Designing a minibinder for an archaeal ArsR-type helix-turn-helix protein

The binder covers a surface of this archaeal HTH arsR-type domain-containing protein made of helices, strands and the loops beside them. It mixes lysines and arginines with small polar residues and a few hydrophobic ones. All structures and binding effects described here come from a model, and none is an experimental measurement.

Target sequence: MNYFICMDYDMLAFVKDGKYRIKVLQYLRDNPRLSSEIASYLAIKPASTSRILRDLKDKGLVNSISENTRTVLYSLSDKGKKILEVLK

Starting binder, 91 residues: SEDEDEAEIERLAAELGLSASELYNLIMNALDGAEDADEQYRRILRALRILNREGPPEAYADYGVAPPNISEERIERLARAFYRGFFPPEQ

Backbone model:
């Protein structure tokens, strides 16, 4: 299997699974966001938002900037940007 | 229920001077690298016990907020609530 094709398919399937993953990635395209902003944008609870963000972070699609601060910003990683380009 | 779990987590957040989102982020960091369910649960418990004894890290703490010093039974309920929030059961 070609490296370029395998990475895209596995990640595309992950991102398309579920209601909110694509929406979160799109919301992060232009700006980092607080977890609370993402929750409000999706109109879902903090627990659900945290789970979505953990899953995206585990796949390397978002980064968190916290360094032991109360202000945790989530941003799109380079990999997350590339996946969104493919999903257009 | 999810509503009862959220209410209990929100009460803890208020006691710590945090929003629910801030508390979830703090506990989620304890899960970094843990792939096994038993390890995930143990890490949540550990994080809650530290919060209970010491309060949130200095970077998270509001000035003057004391550790909540809550019972082990409540800590165990909270750990289950956090675990269900991060890894929701199928109904």
């Amino acid at each position: 299997m070609n490296y370029f094709i395998c990475m895209d398919y596995d990640m595309l399937a992950f991102v398309k699974d579920g209601k909110y993953r694509i929406k979160v990635l799109q919301y992060l395209r232009d700006n980092p966001r607080l977890s609370s902003e993402i929750a409000s944008y999706l109109a879902i609870k903090p627990a659900s938002t945290s789970r979505i963000l953990r899953d995206l972070k585990d796949k390397g699609l978002v980064n968190s900037i916290s360094e032991n601060t109360r202000t945790v910003l989530y941003s799109l990683s380079d990999k997350g940007k590339k996946i969104l380009e493919v999903l257009k | 229920s999810e509503d009862e779990d959220e209410a209990e987590i929100e009460r803890l957040a208020a006691e710590l001077g945090l929003s629910a989102s801030e508390l979830y982020n703090l506990i989620m960091n304890a899960l970094d690298g843990a792939e096994d369910a038993d390890e995930q649960y143990r890490r949540i418990l550990r994080a809650l016990r530290i919060l209970n004894r010491e309060g949130p890290p200095e970077a998270y703490a509001d000035y003057g907020v004391a550790p909540p010093n809550i019972s082990e039974e409540r800590i165990e309920r909270l750990a289950r609530a956090f675990y269900r929030g991060f890894f929701p059961p199928e109904q």

The binder's second helix lies across this surface, meeting target P46, A47, S50, R54, R70, V72 and Y74. Its first helix reaches target K45, and loops touch target R51 and N68 to R70. Every mutation is in the binder. Each trial is built on and compared with the reference, meaning the best design so far, which changes only when a trial improves on it.

Q: What happens with E22Q in helix 2 and Y60R in a loop?

A: The pair is predicted to be neutral, so the reference stays. Q22 still lies against target R70, trading the glutamate's salt bridge for a hydrogen bond to that residue's backbone. R60 loses the tyrosine's contacts with target T69 and R70. New contacts, from binder P57 to target T69 and binder G85 to target R51, may compensate.

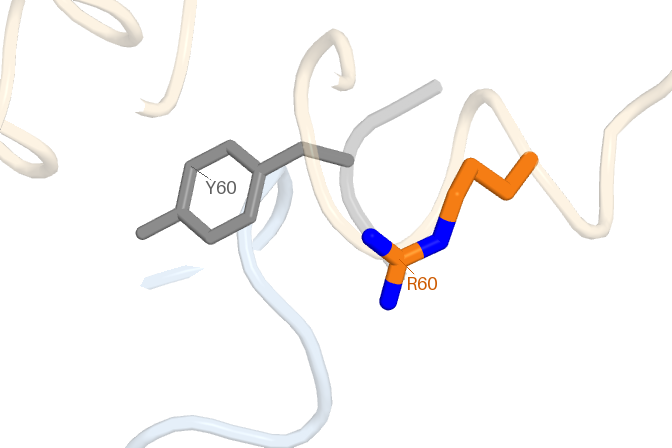
Y60R, with the old binder laid onto the new pose, the old side chain gray and the new one orange; target residues, blue in these close-ups, are too distant to appear. Throughout, dashed lines are the polar contacts of just the one model drawn; the text goes by what most predictions agree on, which may be fewer bonds.

Q: How does the design respond to E22S?

A: The modelled interaction gets much weaker, and the mutation is dropped. E22 rests against target R70 and pairs with its charge, whereas the serine variant cannot be placed reliably. Since glutamine was tolerated alongside Y60R, reach may matter more than charge.

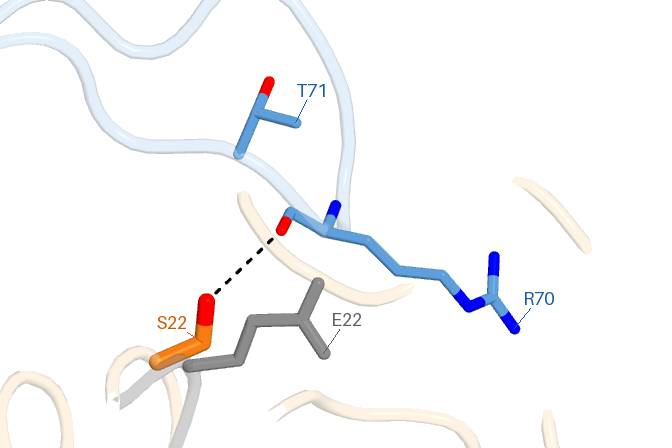
E22S with target R70 and T71.

Q: What comes of A47T in helix 3 together with F86L in helix 4?

A: They are predicted to be beneficial, and both enter the reference. Binder position 47 has no lasting target contact either way. F86 only grazes target S50, R51 and R54, while L86 settles against S50 and hydrogen-bonds to R54 through its backbone. Leucine may fit better, although its effect is not separated from that of A47T.

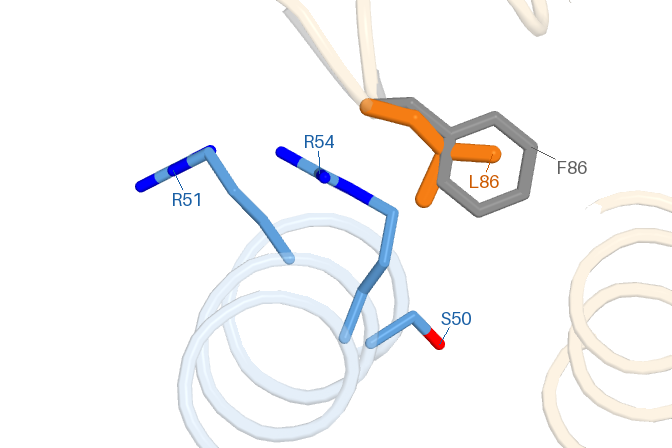
F86L with target S50, R51 and R54.

Q: And L86D at the same position?

A: By the model, this variant is far less likely to bind, and L86 stays. The leucine's contacts with target S50 and R54 give way to an uncertain binding arrangement. Despite the nearby target arginines, the position seems to need a nonpolar side chain, perhaps because burying a carboxylate is costly.

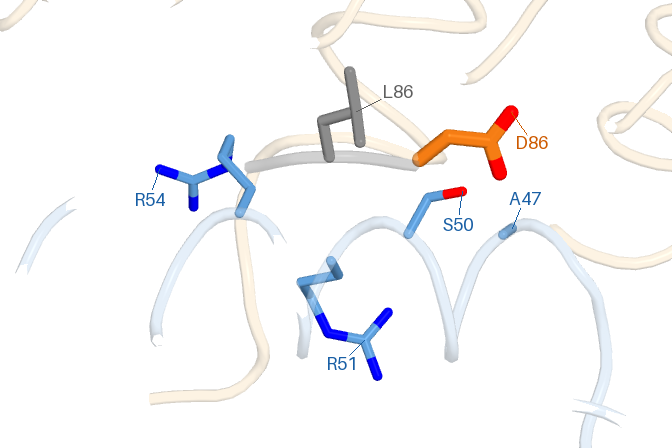
L86D laid onto the earlier design's pose, with target A47, S50, R51 and R54.

Q: What does Y24R do in helix 2?

A: It is predicted to be severely damaging and is discarded. The ring of Y24 covers target P46, A47 and S50, and with arginine the model finds no dependable placement. A flexible, positive side chain probably suits this patch of small residues poorly, especially on a surface already rich in positive charge.

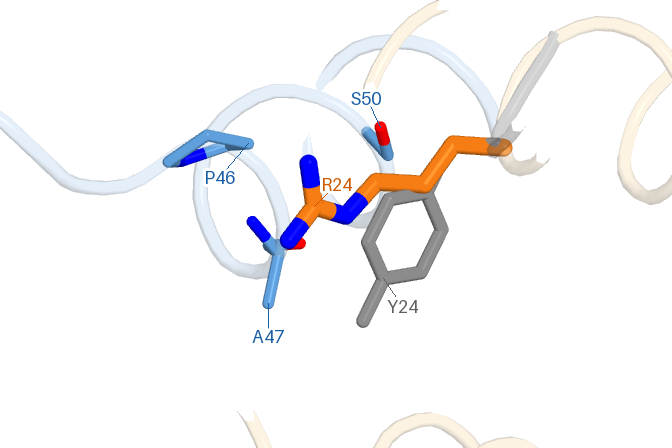
Y24R laid onto the earlier design's pose, with target P46, A47 and S50.

Q: How does E22A fare?

A: It is predicted to be strongly deleterious, so E22 remains. As with serine, the complex is no longer modelled with confidence. Alanine generally suits helices, so the likelier problem is that it cannot replace the glutamate's long, polar contact with target R70.

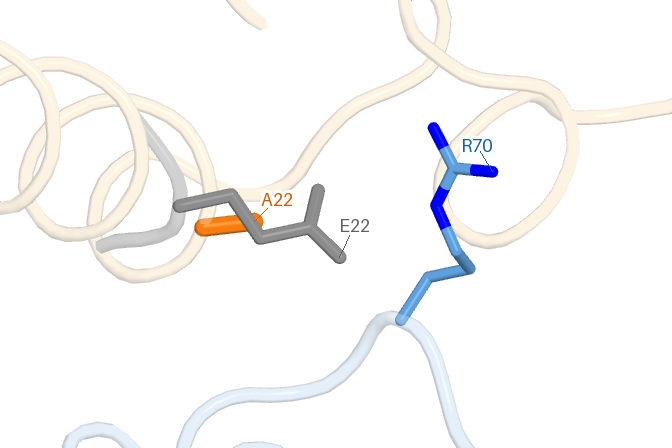
E22A with target R70.

Q: What follows from Y24F and M28I, one turn apart in helix 2?

A: The modelled interaction becomes far weaker, and neither is kept. In the reference, Y24 lies on target P46, A47 and S50, and M28 on target S50, R54 and Y74. The variant has no reliable pose. Losing the tyrosine hydroxyl, replacing flexible methionine with branched isoleucine, or both could be responsible.

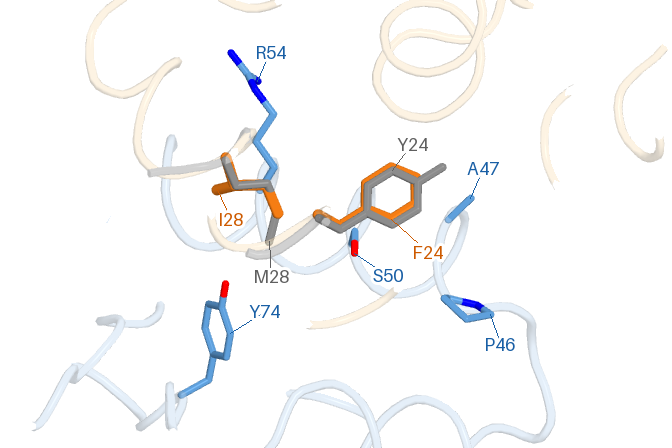
Y24F and M28I with target P46, A47, S50, R54 and Y74.

Q: What is the effect of N25D in helix 2?

A: It is predicted to be advantageous and joins the reference. N25 touches target V72 and hydrogen-bonds to target Y74. D25 retains both, rests against Y74 as well, and adds a hydrogen bond to target S35. A carboxylate of nearly the same size plausibly accepts bonds from these hydroxyls better than the amide does.

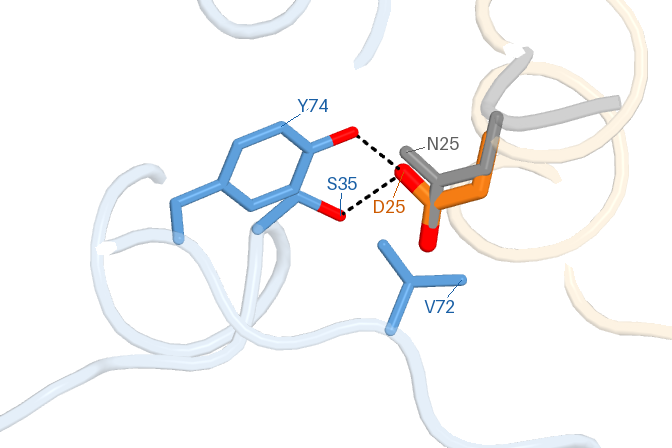
N25D with target S35, V72 and Y74.

Q: What about E6D in helix 1 with D62A in a loop?

A: The model rates this design more likely to bind, and both are carried forward. D6 keeps the salt bridge to target K45 but loses the glutamate's packing against it. D62, initially paired with target R70, has no persistent contact in this reference, and neither does A62. Binder A59 also loses touch with target T69. These contacts do not explain the gain, and neither mutation can be credited alone.

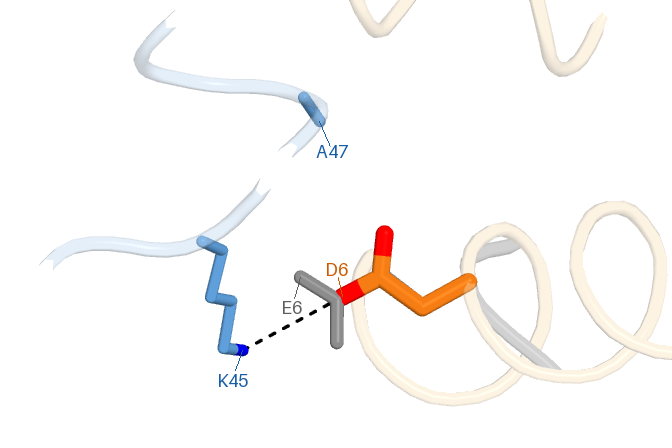
E6D with target K45 and A47.

Q: How do S21Q and Y24G act together in helix 2?

A: They are predicted to be highly damaging, leaving the reference unchanged. S21 touches target S36 and Y24 covers target P46, A47 and S50, but the variant cannot be positioned with confidence. Glycine removes the ring and tends to loosen helices, making it a plausible cause, though S21Q may contribute.

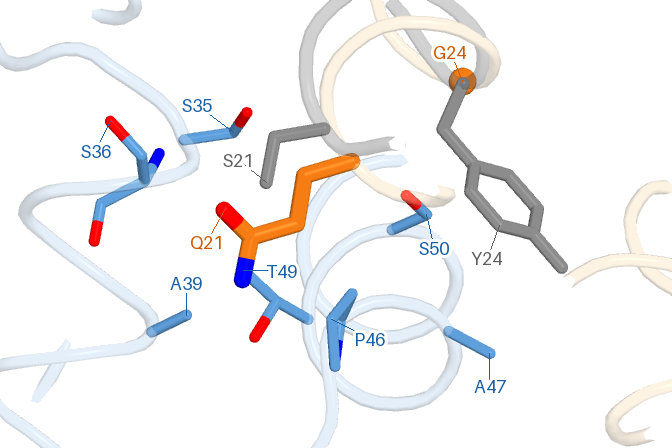
S21Q and Y24G with target S35, S36, A39, P46, A47, T49 and S50.

Q: What happens with P88E, near the binder's C-terminus?

A: It is predicted to be neutral and is not adopted. The proline's packing against target R51 becomes a backbone hydrogen bond. Binder R84 gains a backbone hydrogen bond to R51 too, and binder E90 a salt bridge. These probably exposed polar contacts may simply offset the lost packing.

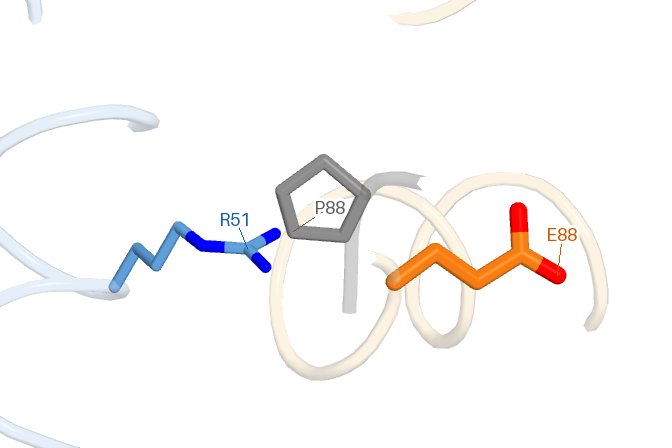
P88E with target R51.

Q: What do the loop mutations L18Q and E58D bring?

A: They are predicted to be tolerated, without benefit, so the reference stands. Q18 lies against target R70 just as leucine does. E58 rests on target T69, while the shorter D58 only brushes target T69 and R70. Neither position seems very demanding, though they change only together.

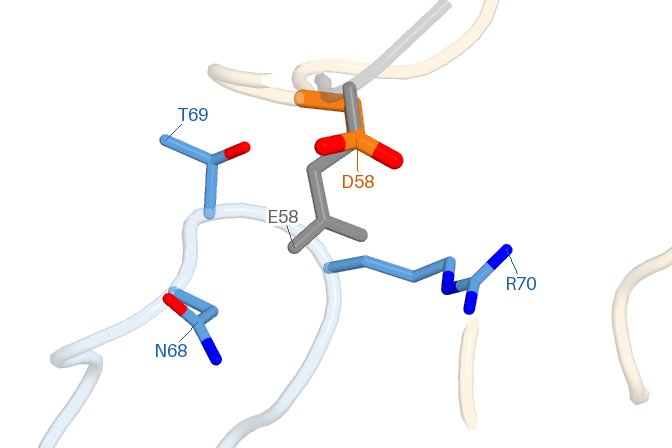
E58D with target N68, T69 and R70.

Q: How does S21P affect the design?

A: The modelled interaction gets weaker, and the mutation is set aside. P21 keeps the serine's contact with target S36 and adds target P46, so lost contacts are not the explanation. Proline's rigid backbone and missing amide hydrogen may disturb this end of helix 2.

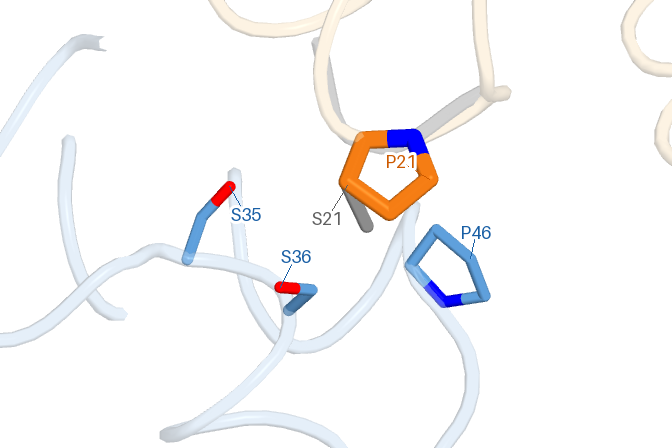
S21P with target S35, S36 and P46.

Q: And S21F?

A: It is predicted to be beneficial and becomes part of the reference. Where serine touches only target S36, the phenylalanine spreads over target S35, S36, A39 and P46. Covering these small side chains with a broad nonpolar ring, free of proline's backbone constraints, likely outweighs the contact that binder L18 loses with target R70.

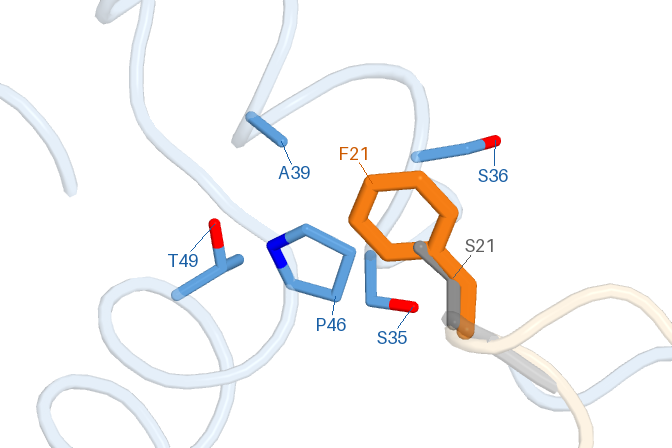
S21F with target S35, S36, A39, P46 and T49.

Q: What does Y60F change in its loop?

A: It is predicted to be neutral, and Y60 is retained. F60 still lies against target R70 and hydrogen-bonds to it through its own backbone. Only the tyrosine's further bond to the R70 backbone disappears, suggesting that the hydroxyl contributes little.

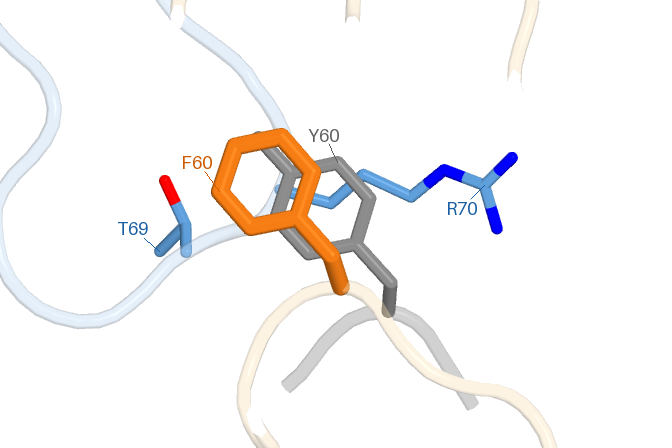
Y60F with target T69 and R70.

Q: What results from E2T in helix 1 with D25Y in helix 2?

A: The pair is predicted to be deleterious and is not kept. E2 only skims target S48, and T2 makes no stable contact. Y25 still touches target V72 but loses the hydrogen bond to target Y74. Binder E22 also loses its packing on target R70, binder M28 its contact with target Y74, and binder D32 its salt bridge to target K57. The bulky tyrosine may displace helix 2, though E2T cannot be excluded.

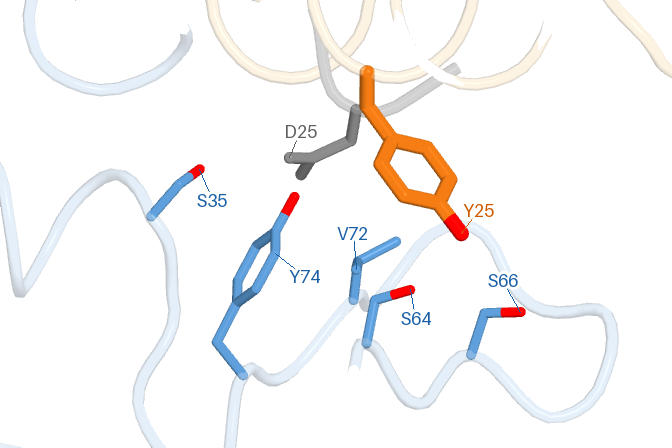
D25Y with target S35, S64, S66, V72 and Y74.

The best design overall carries E6D, S21F, N25D, A47T, D62A and F86L. It is predicted to be far more likely to bind than the starting binder, and its interface is modelled with confidence.

Final sequence: SEDEDDAEIERLAAELGLSAFELYDLIMNALDGAEDADEQYRRILRTLRILNREGPPEAYAAYGVAPPNISEERIERLARAFYRGLFPPEQ

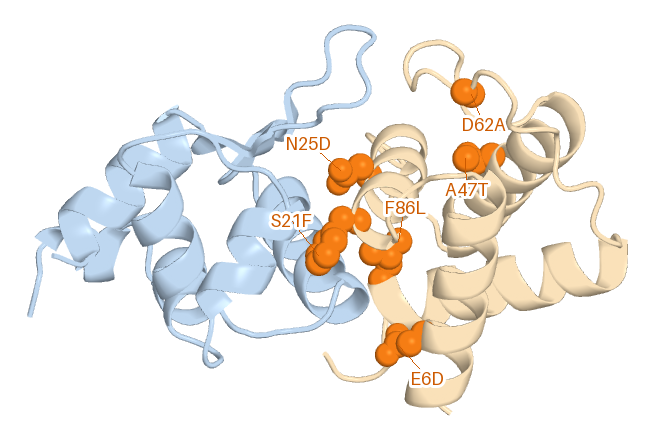
The whole final complex, with the target pale blue, the binder pale orange and side chains that differ from the start as orange spheres.

The predictions favor an interface carried by binder helix 2. They prefer a broad nonpolar ring at 21 over target S35, S36, A39 and P46, and a long polar side chain at 22 against target R70. They support keeping tyrosine at 24 over target P46, A47 and S50, and a compact acid at 25 that hydrogen-bonds to target Y74. Methionine at 28, beside target S50, L53, R54 and Y74, is the cautious choice, although it was never changed alone.

Around this core, the favored design has leucine at binder position 86 against target S50, acids at 3 and 6 facing target K45, and an acid at 32 facing target R54 and K57. Loop positions 18, 58, 60 and 88 appear more forgiving. The predictions argue against short side chains at 22, arginine at 24, proline at 21 and aspartate at 86. On the less direct evidence of paired mutations, they also discourage glycine at 24, combining Y24F with M28I, and a bulky ring at 25.